Scientist: One arginine on our target, a YlxR domain-containing protein from Chloroflexota, meets both chains of the starting antibody Fv.

The target sequence is: MLRARDAKKRKLTLKRMSRKNKHIPQRTCIACRQTRDKENLIRLVCSDGGIVEVDPSAKKPGRGAYLCLQKDCWEIGLKGNRLEHALRTKLSIDNRQALIEYSNNLPGGSRI

The starting Fv is: VH: QVQLVQSGAEVKKPGSSVKVSCKASGGTFSNYNIHWVRQAPGQGLEWMGEIKLRFGYRDYNQRFKGRVTITADESTSTAYMELSSLRSEDTAVYYCARNELDIESMYLDIWGQGTLVTVSS VL: DIVMTQTPLSLSVTPGQPASISCRSSQSLLDDDGYTYLHWYLQKPGQSPQLLIYEVSNRASGVPDRFSGSGSGTDFTLKISRVEAEDVGVYYCMQIDVLSLTFGQGTKLEIK

Here is the predicted structure of the unmutated complex.
Amino acid sequence: MLRARDAKKRKLTLKRMSRKNKHIPQRTCIACRQTRDKENLIRLVCSDGGIVEVDPSAKKPGRGAYLCLQKDCWEIGLKGNRLEHALRTKLSIDNRQALIEYSNNLPGGSRI
Amino acid sequence: QVQLVQSGAEVKKPGSSVKVSCKASGGTFSNYNIHWVRQAPGQGLEWMGEIKLRFGYRDYNQRFKGRVTITADESTSTAYMELSSLRSEDTAVYYCARNELDIESMYLDIWGQGTLVTVSS
Amino acid sequence: DIVMTQTPLSLSVTPGQPASISCRSSQSLLDDDGYTYLHWYLQKPGQSPQLLIYEVSNRASGVPDRFSGSGSGTDFTLKISRVEAEDVGVYYCMQIDVLSLTFGQGTKLEIK
């Protein structure tokens, strides 16, 4: 006899399998740590020249890092080493500033 | 210096609710993720949930989902945890703790002093 | 949920002797972004927990160098090179991921 807790775990497992089979992958924002469909995140990638850039098409090869389409996530995600760790690279001051400038056009965060 | 100061001990009857407060001083409260962790007498630490203030998210341990509500008041720099439908096994010390968003390691570096909640008939 | 298993659950040590505490996770803690969010806490008698070691091996501020952490994947170890009377208490490993934050059961350290 299945306990209610076990049935809930089975339901969650089946939901994840269904999503995977529909080719709608999910990624985690490096700032807020929420998991969303990839299309609801902005992908950043390290180019062959070591420059981190926004990848709007999501088609550039290599490791990606992801941030939500909101300024608070970029403000937090561009501080410290989060993006560098996610992309296995170093960010120059100019590279970081360019990404900050991109983020200035994003909407503000949620209020509590 | 950053501090988290919790409300005082409470004695409650089964079936009632308790609301524990956690007041932050120092630092930038909106950058905190406030976690709630409980410890039954003689037992280990059990995570209950968190509120991510900067982003407006609340995440709950599945064991407590439906009974735990975590809220905050930014004007008073105070987080709250309310546990409903209390049972005797909810007797525990309840801690608040923070991780700070400028520190990317996601560790709980500042803890409140704990609030003893005793549930007895 | 990720289950964190500590061994031993209780440990009695003569002052000046080494101590070793094991923490094992039910699945790998190596994040896609290369981080391992595995932390160690000490709860001294009558006190709130306090951070000892973060990200496997980094000592928190004020923690003596007789404390060290190591490990990777699913197996982690906290070592105390020479136990002192002030080291008594309960040691917890903790993991944090997107879905949960989980403590080990705790290891009570006593002085013989």

What surrounds that arginine?

Colleague: Calling the binder's heavy and light chains HC and LC, and numbering each chain sequentially, target R33 lies against HC M106 and forms salt bridges with LC D31 and D33. HC loops also cover target C32 and I76. All the structures and binding changes we discuss are computed predictions, not observations.

Scientist: HC Y57, in CDR-H2, rests on target C32 and Q34 and hydrogen-bonds to R36. What does HC Y57R do?

Colleague: It is predicted to impair binding severely, and no reliable pose emerges. A positive charge may be unwelcome near target R36.

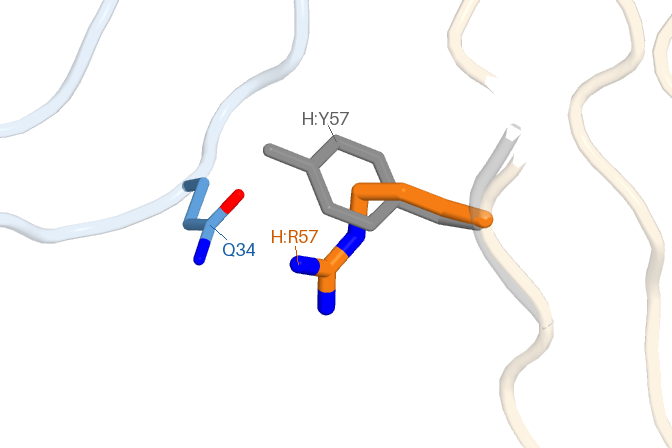
HC Y57R near target Q34, with the old binder overlaid on the new pose, the old side chain gray, the new one orange and the target blue. Each close-up shows one of several predicted models, with close polar atoms joined by dashes; only those that persist from model to model count as bonds in the text.

Scientist: In CDR-H3, HC L101 touches target I76, and its backbone hydrogen-bonds to R82. How about HC L101E?

Colleague: The calculation strongly disfavors it. The new contacts are uncertain, but pressing a carboxylate against isoleucine probably costs too much in lost hydration.

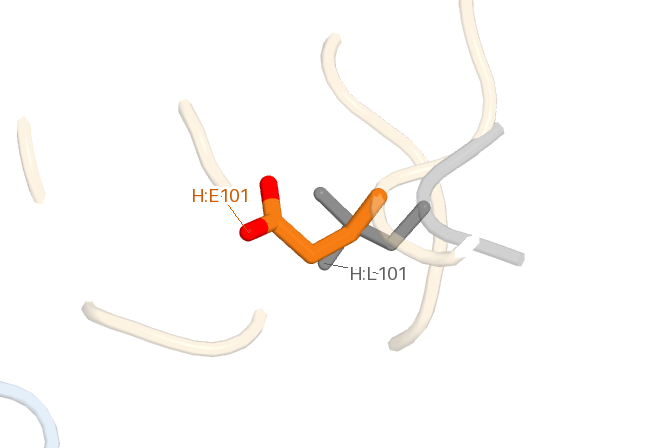
HC L101E, with the old binder overlaid on the new pose and no target residue close enough to draw.

Scientist: And HC D102Y, replacing an aspartate that pairs with target K79?

Colleague: The predicted effect is strongly negative, with no dependable binding geometry. Tyrosine cannot supply that salt bridge, which may explain the loss.

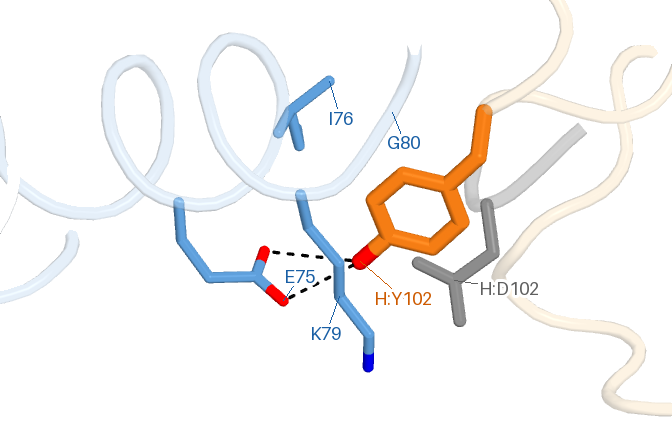
HC D102Y with target E75, I76, K79 and G80.

Scientist: HC K52 hydrogen-bonds to the backbone of target C32. HC E104 lies along target G80, N81 and R82, bonding to the N81 backbone. What happens with HC K52T+E104Y?

Colleague: The pair is predicted to destabilize the complex greatly, leaving its arrangement unresolved. Both hydrogen bonds may be lost, but neither substitution can be blamed alone.

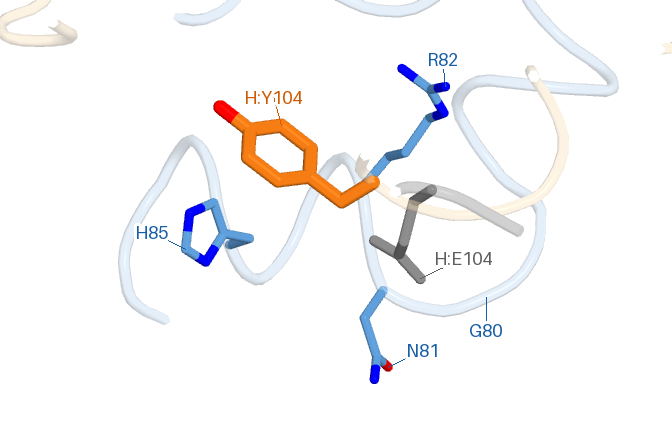
HC E104Y with target G80, N81, R82 and H85.

Scientist: LC V98, in CDR-L3, sits against target T28. What about LC V98P?

Colleague: That is predicted to improve binding and becomes the working design. Proline keeps target T28 and also reaches R33. Its ring may steady the loop in a suitable shape.

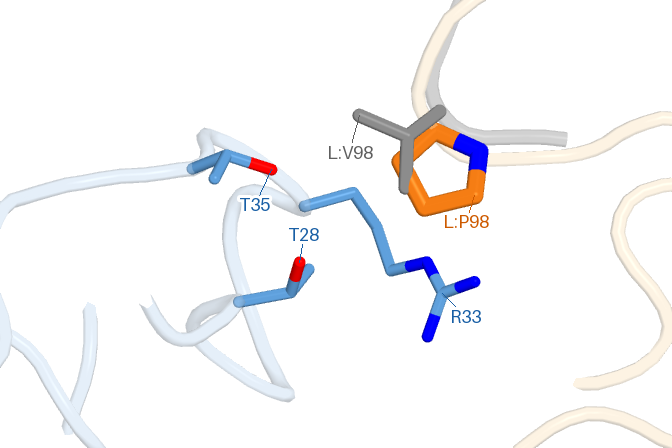
LC V98P with target T28, R33 and T35.

Scientist: Next is HC Y57I + LC Y35R. The first tyrosine contacts target C32, Q34 and R36, while the second, in CDR-L1, leans on target H85.

Colleague: The calculation favors this design, so both substitutions carry forward. HC I57 keeps target C32 and Q34 without the R36 hydrogen bond, and LC R35 still meets H85. The pose shifts: HC R54 gains packing on target D72 but approaches the like-charged K79, while LC D33 loses its salt bridge to target R33 and backbone bond to A86. The overall fit may be better, though these mixed changes don't show why or which substitution helps.

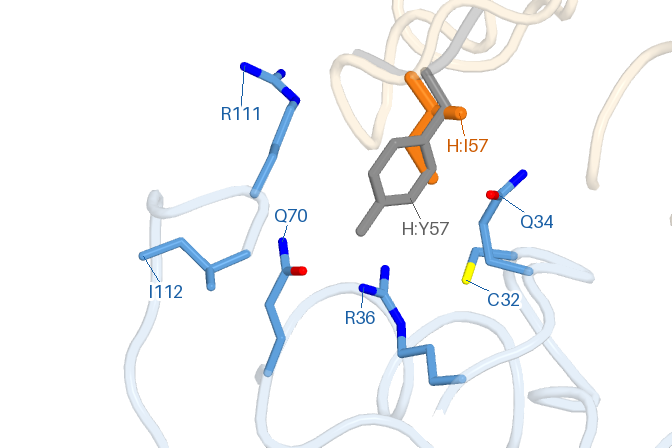
HC Y57I with target residues including C32, Q34 and R36.

Scientist: What of HC L101W+E104D? The leucine covers target I76, and the glutamate now bonds to the backbone of both N81 and R82.

Colleague: It is predicted to diminish binding sharply, and the binder cannot be placed with confidence. Tryptophan may be too bulky, aspartate too short, or both.

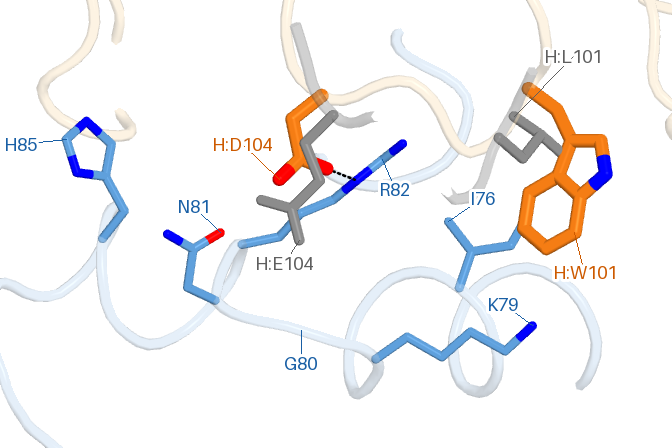
HC L101W+E104D with target residues including I76, N81 and R82.

Scientist: HC F55 nestles among target A31, C32, D72, C73 and I76. How does HC F55L+E104F fare, changing that ring and the backbone-binding glutamate?

Colleague: It is heavily disfavored by the calculation and yields no trustworthy pose. Leucine may underfill the patch, and phenylalanine cannot replace the glutamate's hydrogen bonds, but their effects aren't separated.

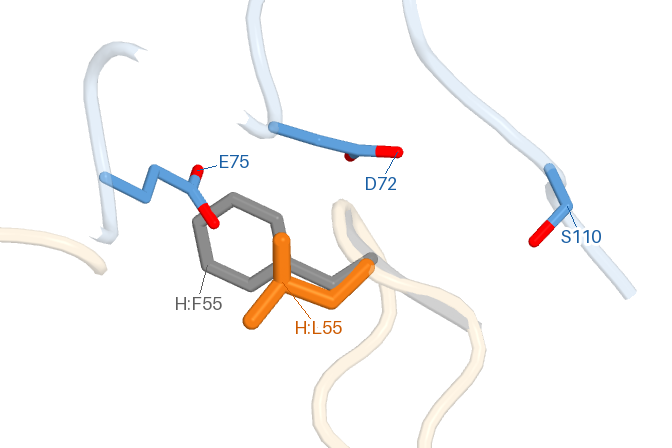
HC F55L near target D72, E75 and S110, with the old binder overlaid on the new pose.

Scientist: LC L99 has no consistent target contact. Does LC L99G matter?

Colleague: Its predicted effect is positive, and it joins the working design. Glycine makes no steady contact either, but LC D33 gains a backbone hydrogen bond to target R88, and HC R54 is no longer close to target K79. The benefit is probably indirect, through how the loops settle.

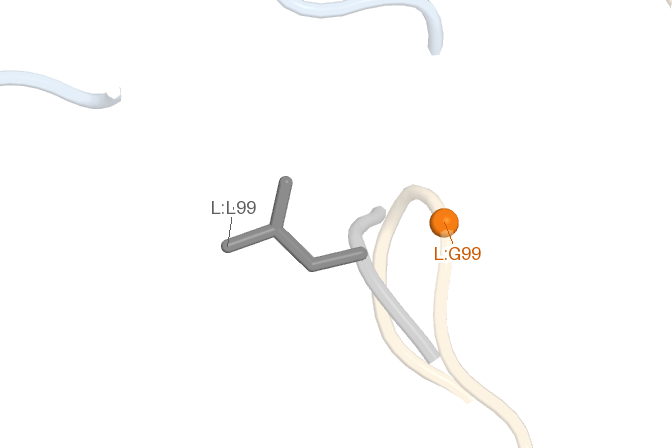
LC L99G, with the old binder overlaid on the new pose and no target residue within drawing range.

Scientist: HC I57 lies against target C32 and Q34. What about its isomer, through HC I57L?

Colleague: Predicted binding is essentially unchanged, so isoleucine stays. Leucine touches only target C32, suggesting that packing on Q34 is dispensable.

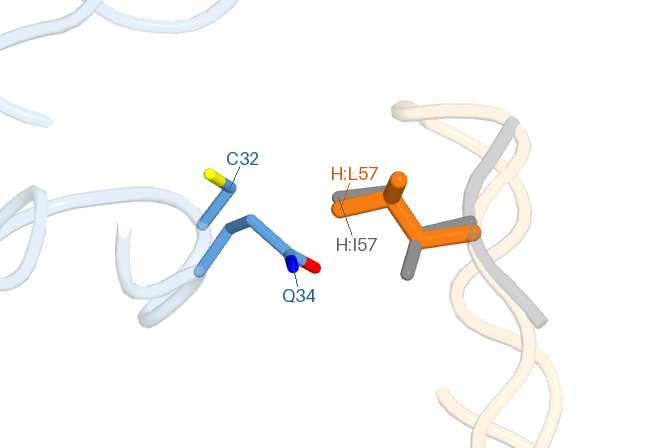
HC I57L with target C32 and Q34.

Scientist: HC L101F + LC P98V changes the leucine on target I76 and the proline on target T28 and R33. What follows?

Colleague: The combination is predicted to destabilize the complex badly, with no credible pose to inspect. Valine was compatible with a defined interface in the starting design, so I suspect the larger ring at HC 101, though it isn't isolated here.

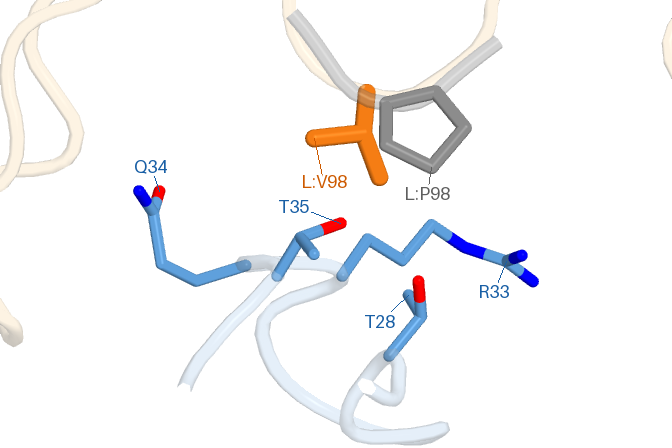
LC P98V with target T28, R33, Q34 and T35.

Scientist: LC D97 lacks a stable partner on the target. What does LC D97T do?

Colleague: It is predicted to boost binding and is kept in the working design. Threonine has no stable partner either, so the contacts don't explain the gain.

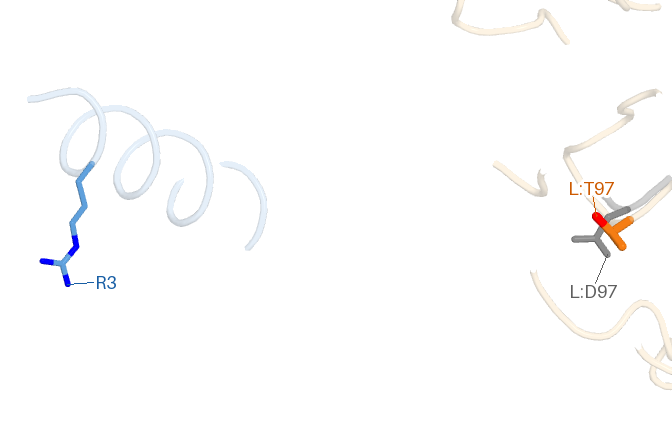
LC D97T with target R3.

Scientist: And HC E104W alone, where glutamate follows target G80, N81 and R82 and bonds to their stretch of backbone?

Colleague: The predicted effect is large and negative. Tryptophan lies against target N81, R82 and H85 without those bonds. HC D59 gains a hydrogen bond to target Q34, but LC D32 loses one to R88, and LC D33 and R35 leave target H85. The ring likely sacrifices polar anchoring and crowds the LC.

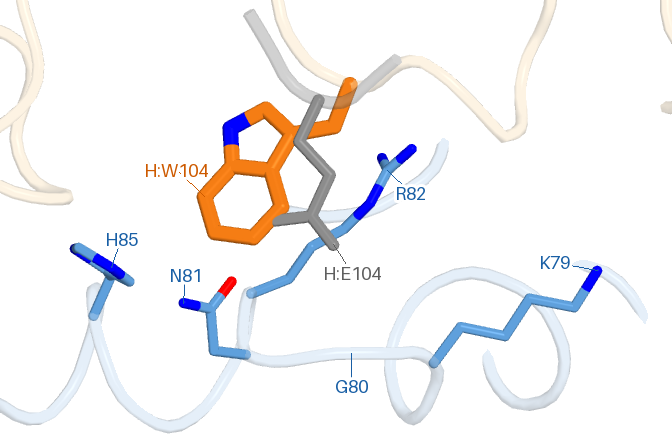
HC E104W with target K79, G80, N81, R82 and H85.

Scientist: HC I51 currently touches I112 at the target's C terminus. How does HC I51T compare?

Colleague: The predicted effect is about neutral, and isoleucine remains. Threonine gives up that contact, which presumably contributes little.

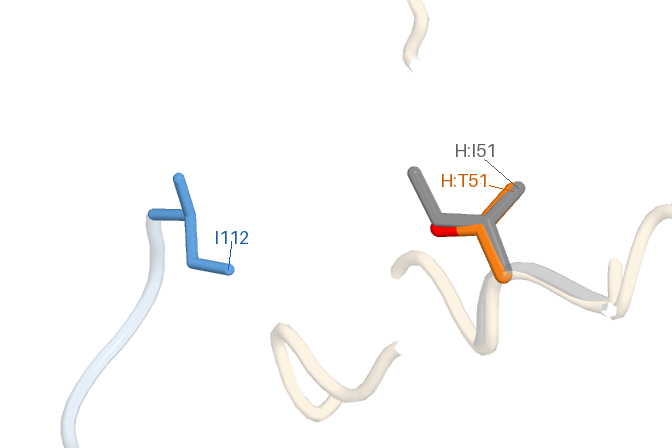
HC I51T with target I112.

Scientist: LC D31 forms a salt bridge with target R33, and LC P98 now rests on T28 alone. What about LC D31Y+P98L?

Colleague: This design is predicted to impair binding. Leucine keeps target T28, while tyrosine only grazes T28 and R33. Target R33 gains bonds to LC D33 and Y37, and target R82 pairs with HC E104, yet these apparently fail to offset losing the original salt bridge, proline's rigidity, or both.

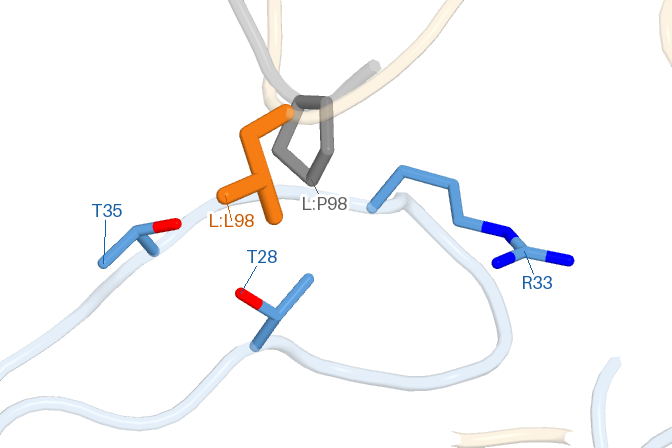
LC P98L with target T28, R33 and T35.

Scientist: LC D33 sits against target H85 and A86. What does LC D33T bring?

Colleague: It is disfavored by the calculation. Threonine retains only target A86, and HC E104 loses contact with target G80. A branched, neutral side chain may suit this basic surface less well.

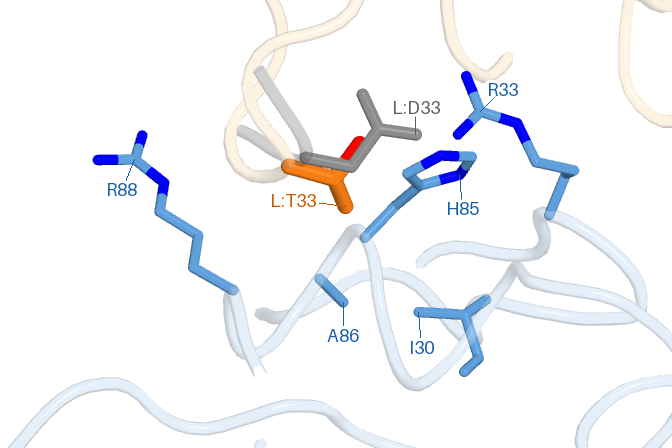
LC D33T with target I30, R33, H85, A86 and R88.

Scientist: Which design ranks highest overall?

Colleague: The one carrying HC Y57I and LC Y35R+D97T+V98P+L99G. Together these are predicted to improve binding greatly over the start, with a confidently modelled interface.

Its sequence is: VH: QVQLVQSGAEVKKPGSSVKVSCKASGGTFSNYNIHWVRQAPGQGLEWMGEIKLRFGIRDYNQRFKGRVTITADESTSTAYMELSSLRSEDTAVYYCARNELDIESMYLDIWGQGTLVTVSS VL: DIVMTQTPLSLSVTPGQPASISCRSSQSLLDDDGRTYLHWYLQKPGQSPQLLIYEVSNRASGVPDRFSGSGSGTDFTLKISRVEAEDVGVYYCMQITPGSLTFGQGTKLEIK

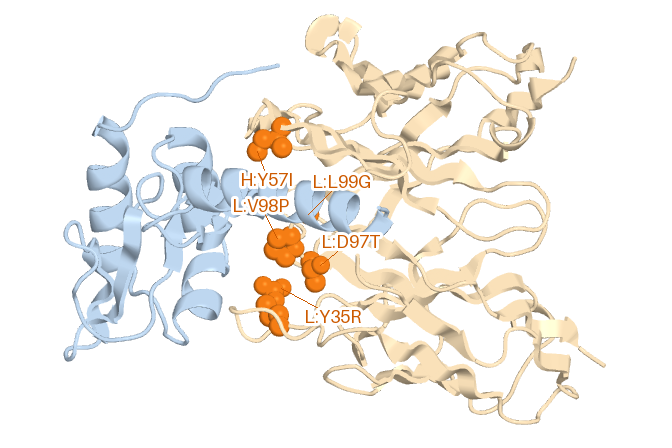
The whole final complex, with the target pale blue, the binder pale orange and side chains that differ from the start as orange spheres.

Scientist: So what does this target want from a binder?

Colleague: The predictions favor a hydrophobic center, with HC F55 and L101 on target I76 and an aliphatic residue at HC 57 on target C32. Around it, they favor acidic side chains: HC D102 for target K79, HC E104 for the N81 and R82 backbone, and LC D33 beside H85 and A86. LC D31 on target R33 and HC K52 on the C32 backbone also look worth keeping, although they, like HC F55, change only in paired substitutions. LC R35 on target H85 is likewise supported only as part of a pair. In CDR-L3, the preference is for LC T97, P98 and G99, perhaps for loop shape.

The predictions argue against arginine at HC 57, glutamate and probably large rings at HC 101, and aromatic replacements for the acids at HC 102 and 104.